A binder for this site on NusB, a transcription antitermination protein from Gammaproteobacteria, faces a mixed chemical problem. Hydrophobic side chains on the target's helices lie among glutamates and arginines, so covering the nonpolar surface also means accommodating charges of both signs.

Target sequence: MQKPVPNAPRAPRQQANTPASRHKARRFAMQGVYEWQLSGNDPFEIEARYRVENAMHKVDLAYFHELLQQTTRRALELDAVYEPFLDRKIDQLNPVERSILRIGCYELVHHIEIPYPIVLDEAIELAKDFGATDSFKYINSILDEVAKKVRQTERNARKS

Starting minibinder, 63 residues: MSREEQIEALARQLAAAEGLSYEEAYEIISGAYDDYEDGVFPHLEVLSQYARRFARVLKRRRQ

Backbone model:
Amino acid sequence: MQKPVPNAPRAPRQQANTPASRHKARRFAMQGVYEWQLSGNDPFEIEARYRVENAMHKVDLAYFHELLQQTTRRALELDAVYEPFLDRKIDQLNPVERSILRIGCYELVHHIEIPYPIVLDEAIELAKDFGATDSFKYINSILDEVAKKVRQTERNARKS
Amino acid sequence: MSREEQIEALARQLAAAEGLSYEEAYEIISGAYDDYEDGVFPHLEVLSQYARRFARVLKRRRQ
């Protein structure tokens, strides 16, 4: 009897780090972080369940694993990064917005090889897909302020 | 230690930890080990933590 492995039989992972596969990883990671925020369930269990329940053969699984585990592990650190730029108290953030801000801040701080406009664009797409009608504007405003702080050299180069 | 010896050792550990048959544990570990070799998991300990939760997910689906 064919025994289950995560989802389908393994395919080669030559494209695990393409923009499309990473975009899909961000989408699943945002949903996983959102679920963790509401349930407190073990991020490893969330990861395993997502891989059983979804077709993930085109997803950058390493990046999904990293985003979900690191964002939940570092949640307080990441909150401290964006909190100064909020127009409200952090506990008043919509949970979808909080999950997107946490992932965006993780990428801005810990993945300097990703250009910050890409981080912002991806965060805006998540906000459009999962957030309220105008959440993307709020997310963009906050992450742009974070980029001014943590990507100063890159930002200054782009302004010239 | 060879790849197969590592998989067998991890399978025995998973079977004991989660109350699985060795055969069930071996299938889970073999799949997770492929992920580890593909760079999905950075360390064997992470592989083990993931495999334990994967086993629990599969057990719940059988209820």

Every structure and outcome here, however plausible, is a computed prediction and not a measurement. Each round mutates the running best, which at first is the starting design.

## Round 1

What happens when D38→L puts leucine in the binder's second helix?

Result: The variant ranks worse. Aspartate rests against target R13, while leucine touches R13 and Q15 in a shifted pose. An acid probably suits this arginine better than a hydrocarbon does.

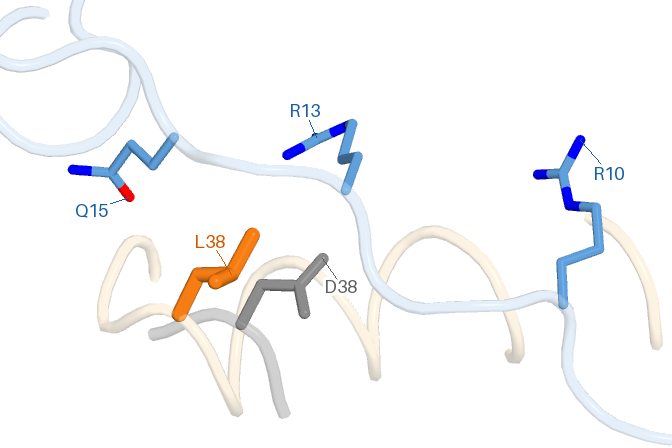
D38→L, with the old side chain gray, the new one orange and target R10, R13 and Q15 blue. The close-ups each come from a single predicted structure, whose polar contacts are dashed; a bond that most other predictions lack is treated as absent in the text.

## Round 2

How does F41→H, in the loop after that helix, fare?

Result: Predicted binding is far weaker. Phenylalanine lies against target H65, but with histidine the binder has no reliable placement. A smaller, more polar ring may pack poorly here.

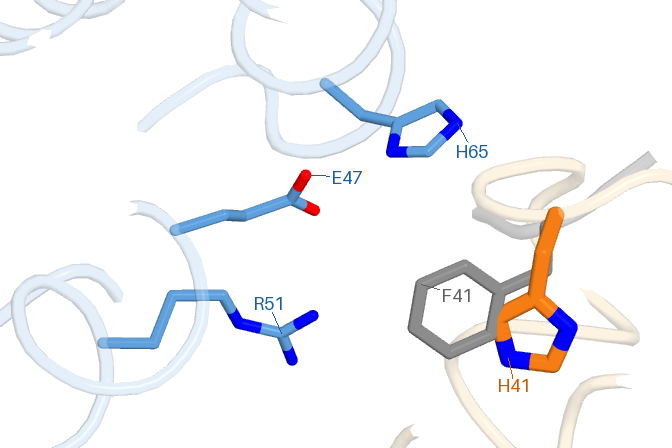
F41→H beside target E47, R51 and H65.

## Round 3

What about F41→D together with R53→A in the third helix?

Result: The pair scores far below the running best. Binder F41 originally meets target H65, and binder R53 forms a salt bridge with target D42 while touching F44 and E45. The variant cannot be placed with confidence. Loss of phenylalanine is a plausible cause given round 2, though neither mutation is isolated.

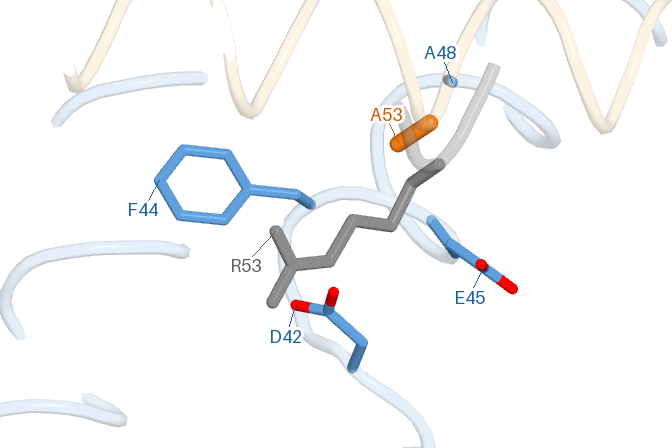
R53→A near target D42, F44, E45 and A48.

## Round 4

What if R53→A is paired with Q49→Y, one helical turn away?

Result: This variant ranks far better and becomes the running best. Tyrosine keeps glutamine's contact with target F44, perhaps offering it more nonpolar surface. Alanine gives up the bridge to target D42 but still touches F44 and E45.

As the pose shifts, binder R56 gains a salt bridge to target E45 and binder F54 reaches target R51. Binder V40 leaves target A62, and binder Y50 leaves target E47 and A48. The gain cannot be assigned to either mutation alone.

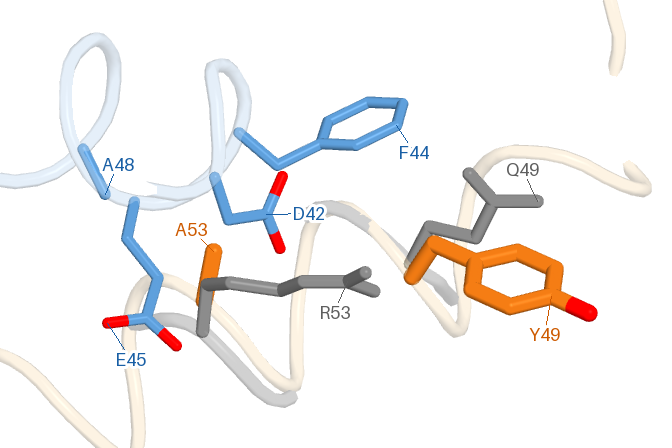
Q49→Y and R53→A with target D42, F44, E45 and A48.

## Round 5

What does removing a second-helix charge with D34→Q do?

Result: The ranking is about the same, and the running best stays. Neither side chain contacts the target steadily, which may explain the indifference, although the pose moves and binder Y50 meets target F44.

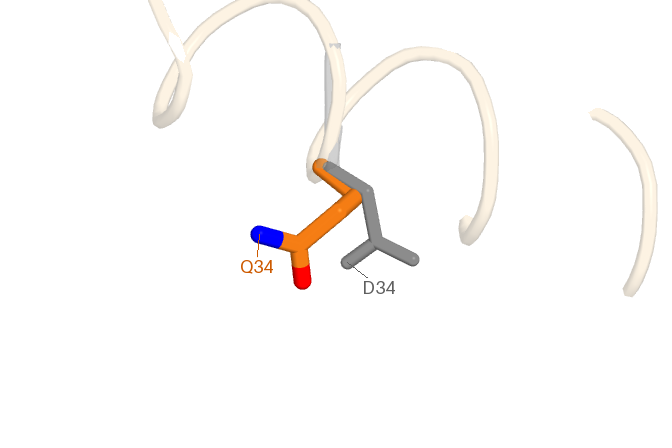
D34→Q, with the old binder laid onto the new pose and no target residue near enough to draw.

## Round 6

How does Y49→L, in the third helix, compare?

Result: Predicted binding is stronger, and leucine is carried forward. Like tyrosine, it sits against target F44, so this contact apparently needs no aromatic ring. The pose also adjusts and binder D38 gains a salt bridge to target R13, which may contribute.

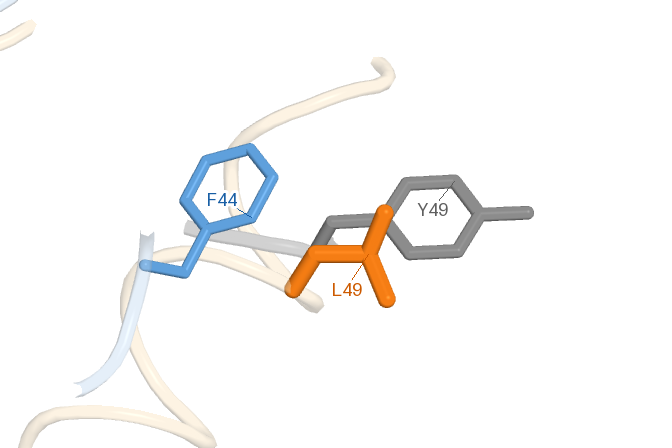
Y49→L beside target F44.

## Round 7

What follows from shortening a loop side chain with V40→A?

Result: The design ranks far worse. Valine nestles against target L61, whereas the alanine variant has no dependable pose. Valine's branched hydrocarbon probably fills space that a lone methyl cannot.

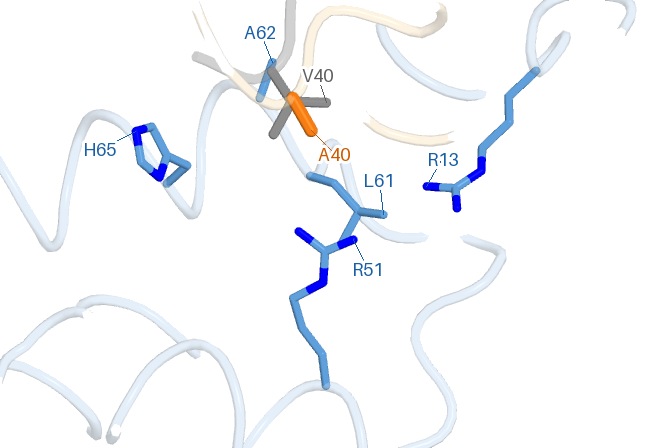
V40→A among target R13, R51, L61, A62 and H65.

## Round 8

What is the effect of E23→D in the second helix?

Result: Predicted binding is essentially unchanged, so E23 stays. Glutamate touches target P4, while the shorter aspartate has no steady partner, suggesting that this contact matters little.

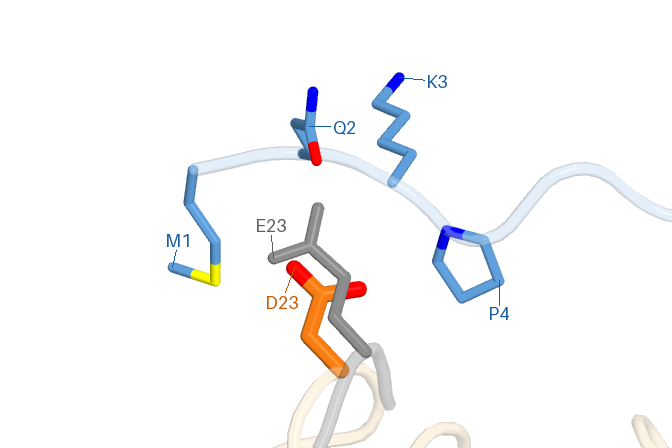
E23→D near target M1, Q2, K3 and P4.

## Round 9

How does the binder's loop respond to P42→E?

Result: The variant scores below the running best. Proline only grazes target H65, and glutamate makes no lasting contact. Binder Y50 gains target H65, but binder D38 loses a bridge to target R10. Proline's rigidity may help shape the loop.

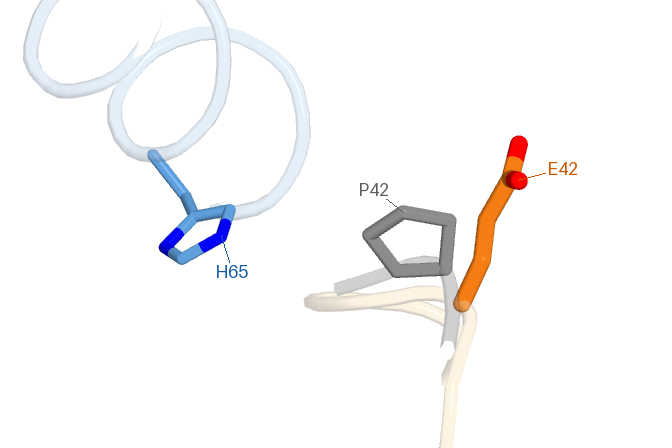
P42→E beside target H65.

## Round 10

What does V40→H do in the same loop?

Result: Predicted binding is much weaker. Valine's contact with target L61 gives way to an uncertain placement of the whole binder. Taken with the alanine variant, this suggests a need for nonpolar bulk of about valine's size.

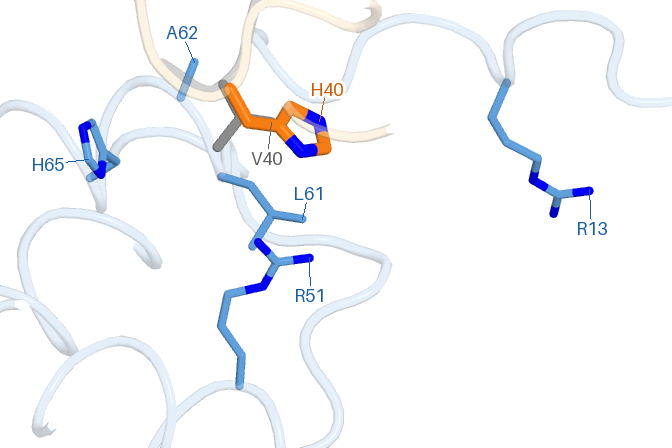
V40→H among target R13, R51, L61, A62 and H65.

## Round 11

Where does R56→N, in the third helix, rank?

Result: It ranks far worse. Arginine forms a salt bridge with target E45, while asparagine still touches that residue but offers a neutral hydrogen bond. In the shifted pose, binder D38 loses its bridges to target R10 and R13, and binder L58 leaves target V52. The charge pair may help position the whole binder.

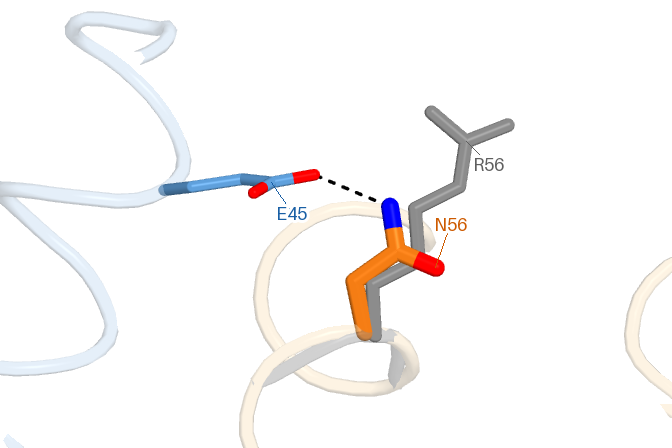
R56→N beside target E45, with the old binder laid onto the new pose.

## Round 12

What happens with F41→T in the loop?

Result: Predicted binding is weaker. Threonine still touches target H65, but the pose moves. Binder Y50 gains a hydrogen bond to target E47, while binder D38 loses its bridge to target R13 and binder V46 parts from target F44. Phenylalanine's large nonpolar ring seems to seat the loop better.

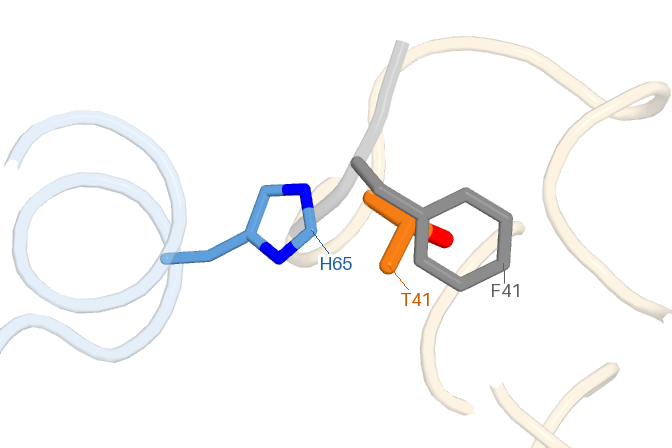
F41→T beside target H65.

## Round 13

What if D34→L and D35→Y replace neighbouring acids in the second helix?

Result: The pair ranks far worse. In the current running best, binder D34 forms a salt bridge with target R10, and binder D35 with target R51. The variant has no trustworthy pose. Losing acids that face arginines is a likely cause, though each mutation's share is unknown.

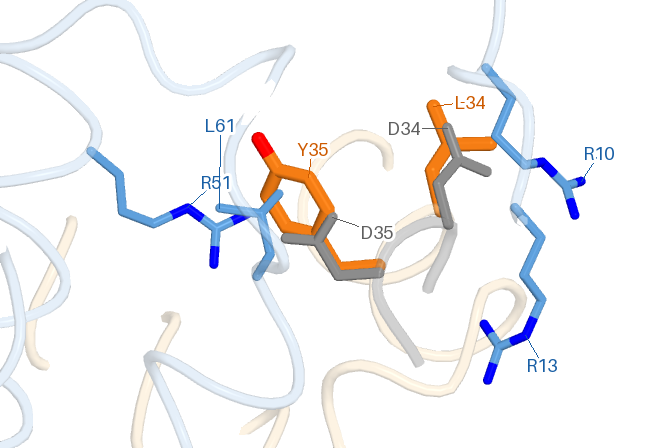
D34→L and D35→Y with target R10, R13, R51 and L61.

## Round 14

How do D34→E in the second helix and P42→K in the loop fare together?

Result: They score below the running best. In a shifted pose, glutamate keeps the bridge to target R10 without aspartate's packing against it, and lysine loses proline's light touch on target H65. Either could be responsible, though round 9 also points to a cost of replacing proline.

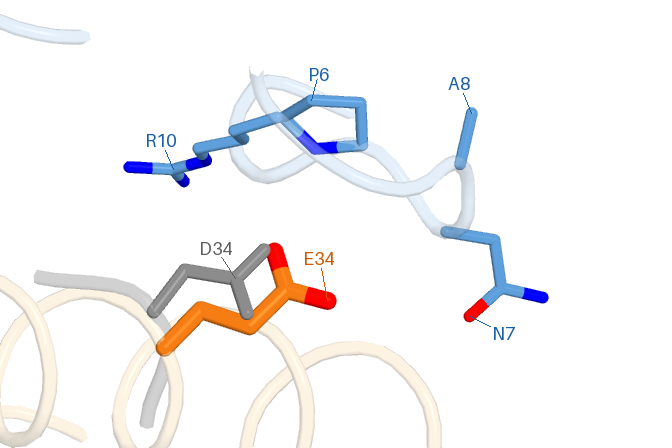
D34→E near target P6, N7, A8 and R10.

## Round 15

What comes of swapping second-helix acids through E37→D and D38→E?

Result: Predicted binding is far weaker. Binder position 37 loses a faint contact with target R10. Position 38 keeps its bridges to target R10 and R13 but stops packing against R13. Binder V46 leaves target F44, and binder Y26 meets target P4. Charge is unchanged, so side-chain length may matter, but the contacts hardly explain so large a drop.

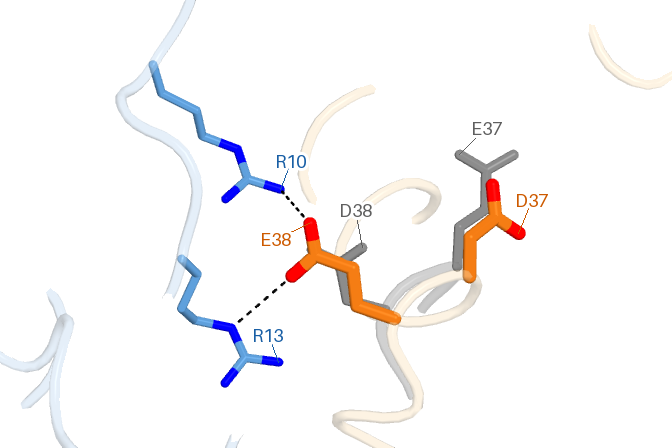
E37→D and D38→E with target R10 and R13.

## Round 16

What does reversing a second-helix charge with E23→K do?

Result: The design ranks worse. Lysine loses the contact with target P4, but so does aspartate at no evident cost. The positive charge is therefore the likelier cause, perhaps because the target's N-terminal stretch is basic.

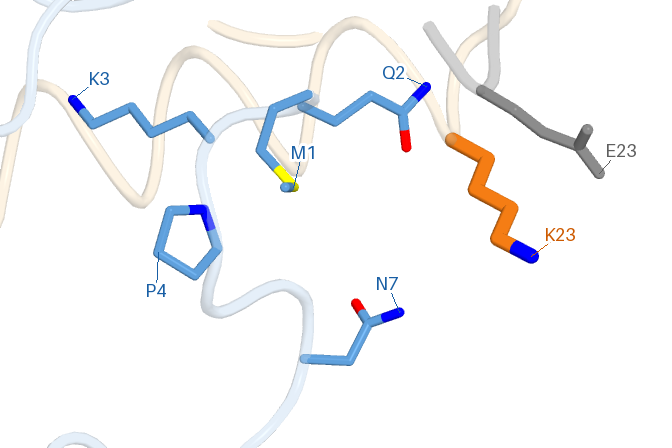
E23→K near target M1, Q2, K3, P4 and N7.

## Round 17

How does D35→S, in the second helix, compare?

Result: It scores far below the running best. The salt bridge to target R51 becomes a hydrogen bond and the pose shifts, with binder Y50 packing against target R51 and binder V57 leaving target V52. A neutral hydroxyl seems a poor substitute for a carboxylate opposite this arginine.

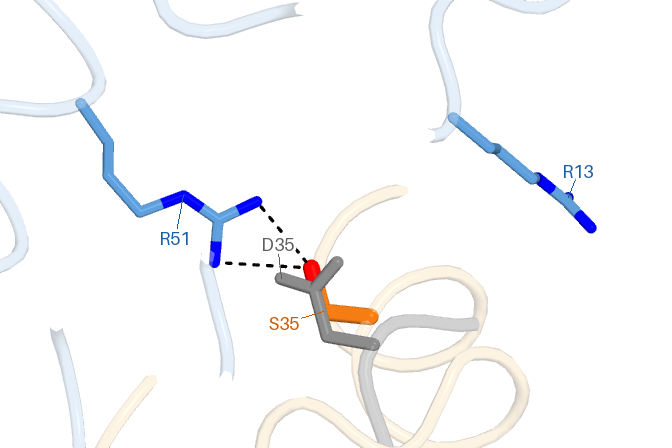
D35→S with target R13 and R51.

## Round 18

What happens when F54→L removes a ring from the third helix?

Result: The variant ranks better and becomes the running best. Phenylalanine touches target A48, R51 and V52, and leucine only A48. Binder V40 regains target A62, and binder Y50 regains target E47 and A48 while losing a hydrogen bond to R51. Binder V57 loses target A48 and V52. The smaller side chain may let its neighbours settle more favorably.

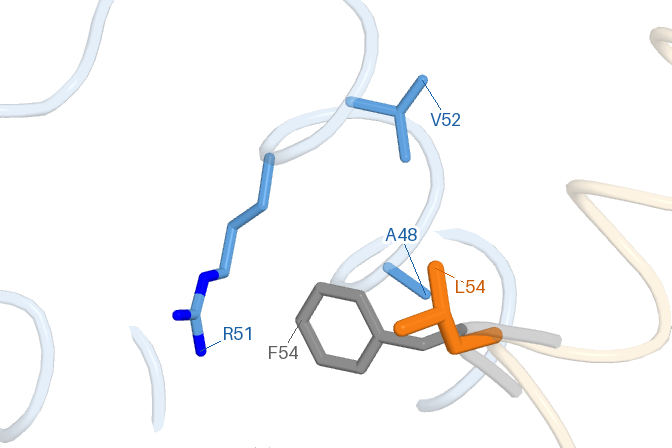
F54→L beside target A48, R51 and V52.

## What the target wants

The best design of the series carries Q49→L, R53→A and F54→L. It ranks far better than the start, and its interface is predicted with confidence.

Final sequence: MSREEQIEALARQLAAAEGLSYEEAYEIISGAYDDYEDGVFPHLEVLSLYARALARVLKRRRQ

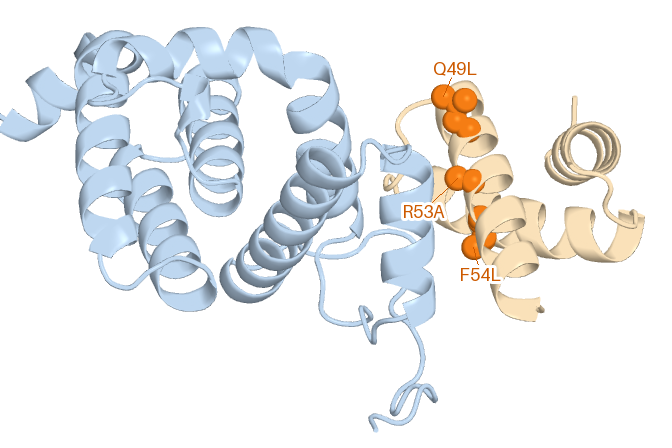
The final complex, with the target pale blue, the binder pale orange and side chains that differ from the start as orange spheres.

The predictions favor a largely nonpolar third-helix face, with binder V46, L49, Y50 and A53 covering target F44, and binder L54 against target A48. Leucine ranks above the aromatic residue tried at both 49 and 54. In the loop, they favor binder V40 against target L61 and A62, binder F41 against target H65, and proline at 42.

Around this core they favor matched charges: binder D35 opposite target R51, binder D38 beside target R13, and binder R56 opposite target E45. Binder R60 and R61 also bridge to target E45 and E53 respectively, though no round tests them.

For stronger predicted binding, avoid smaller or polar side chains at binder positions 40 and 41, lysine at 23, and neutral replacements at 35, 38 and 56, even those that offer a hydrogen bond to the same partner.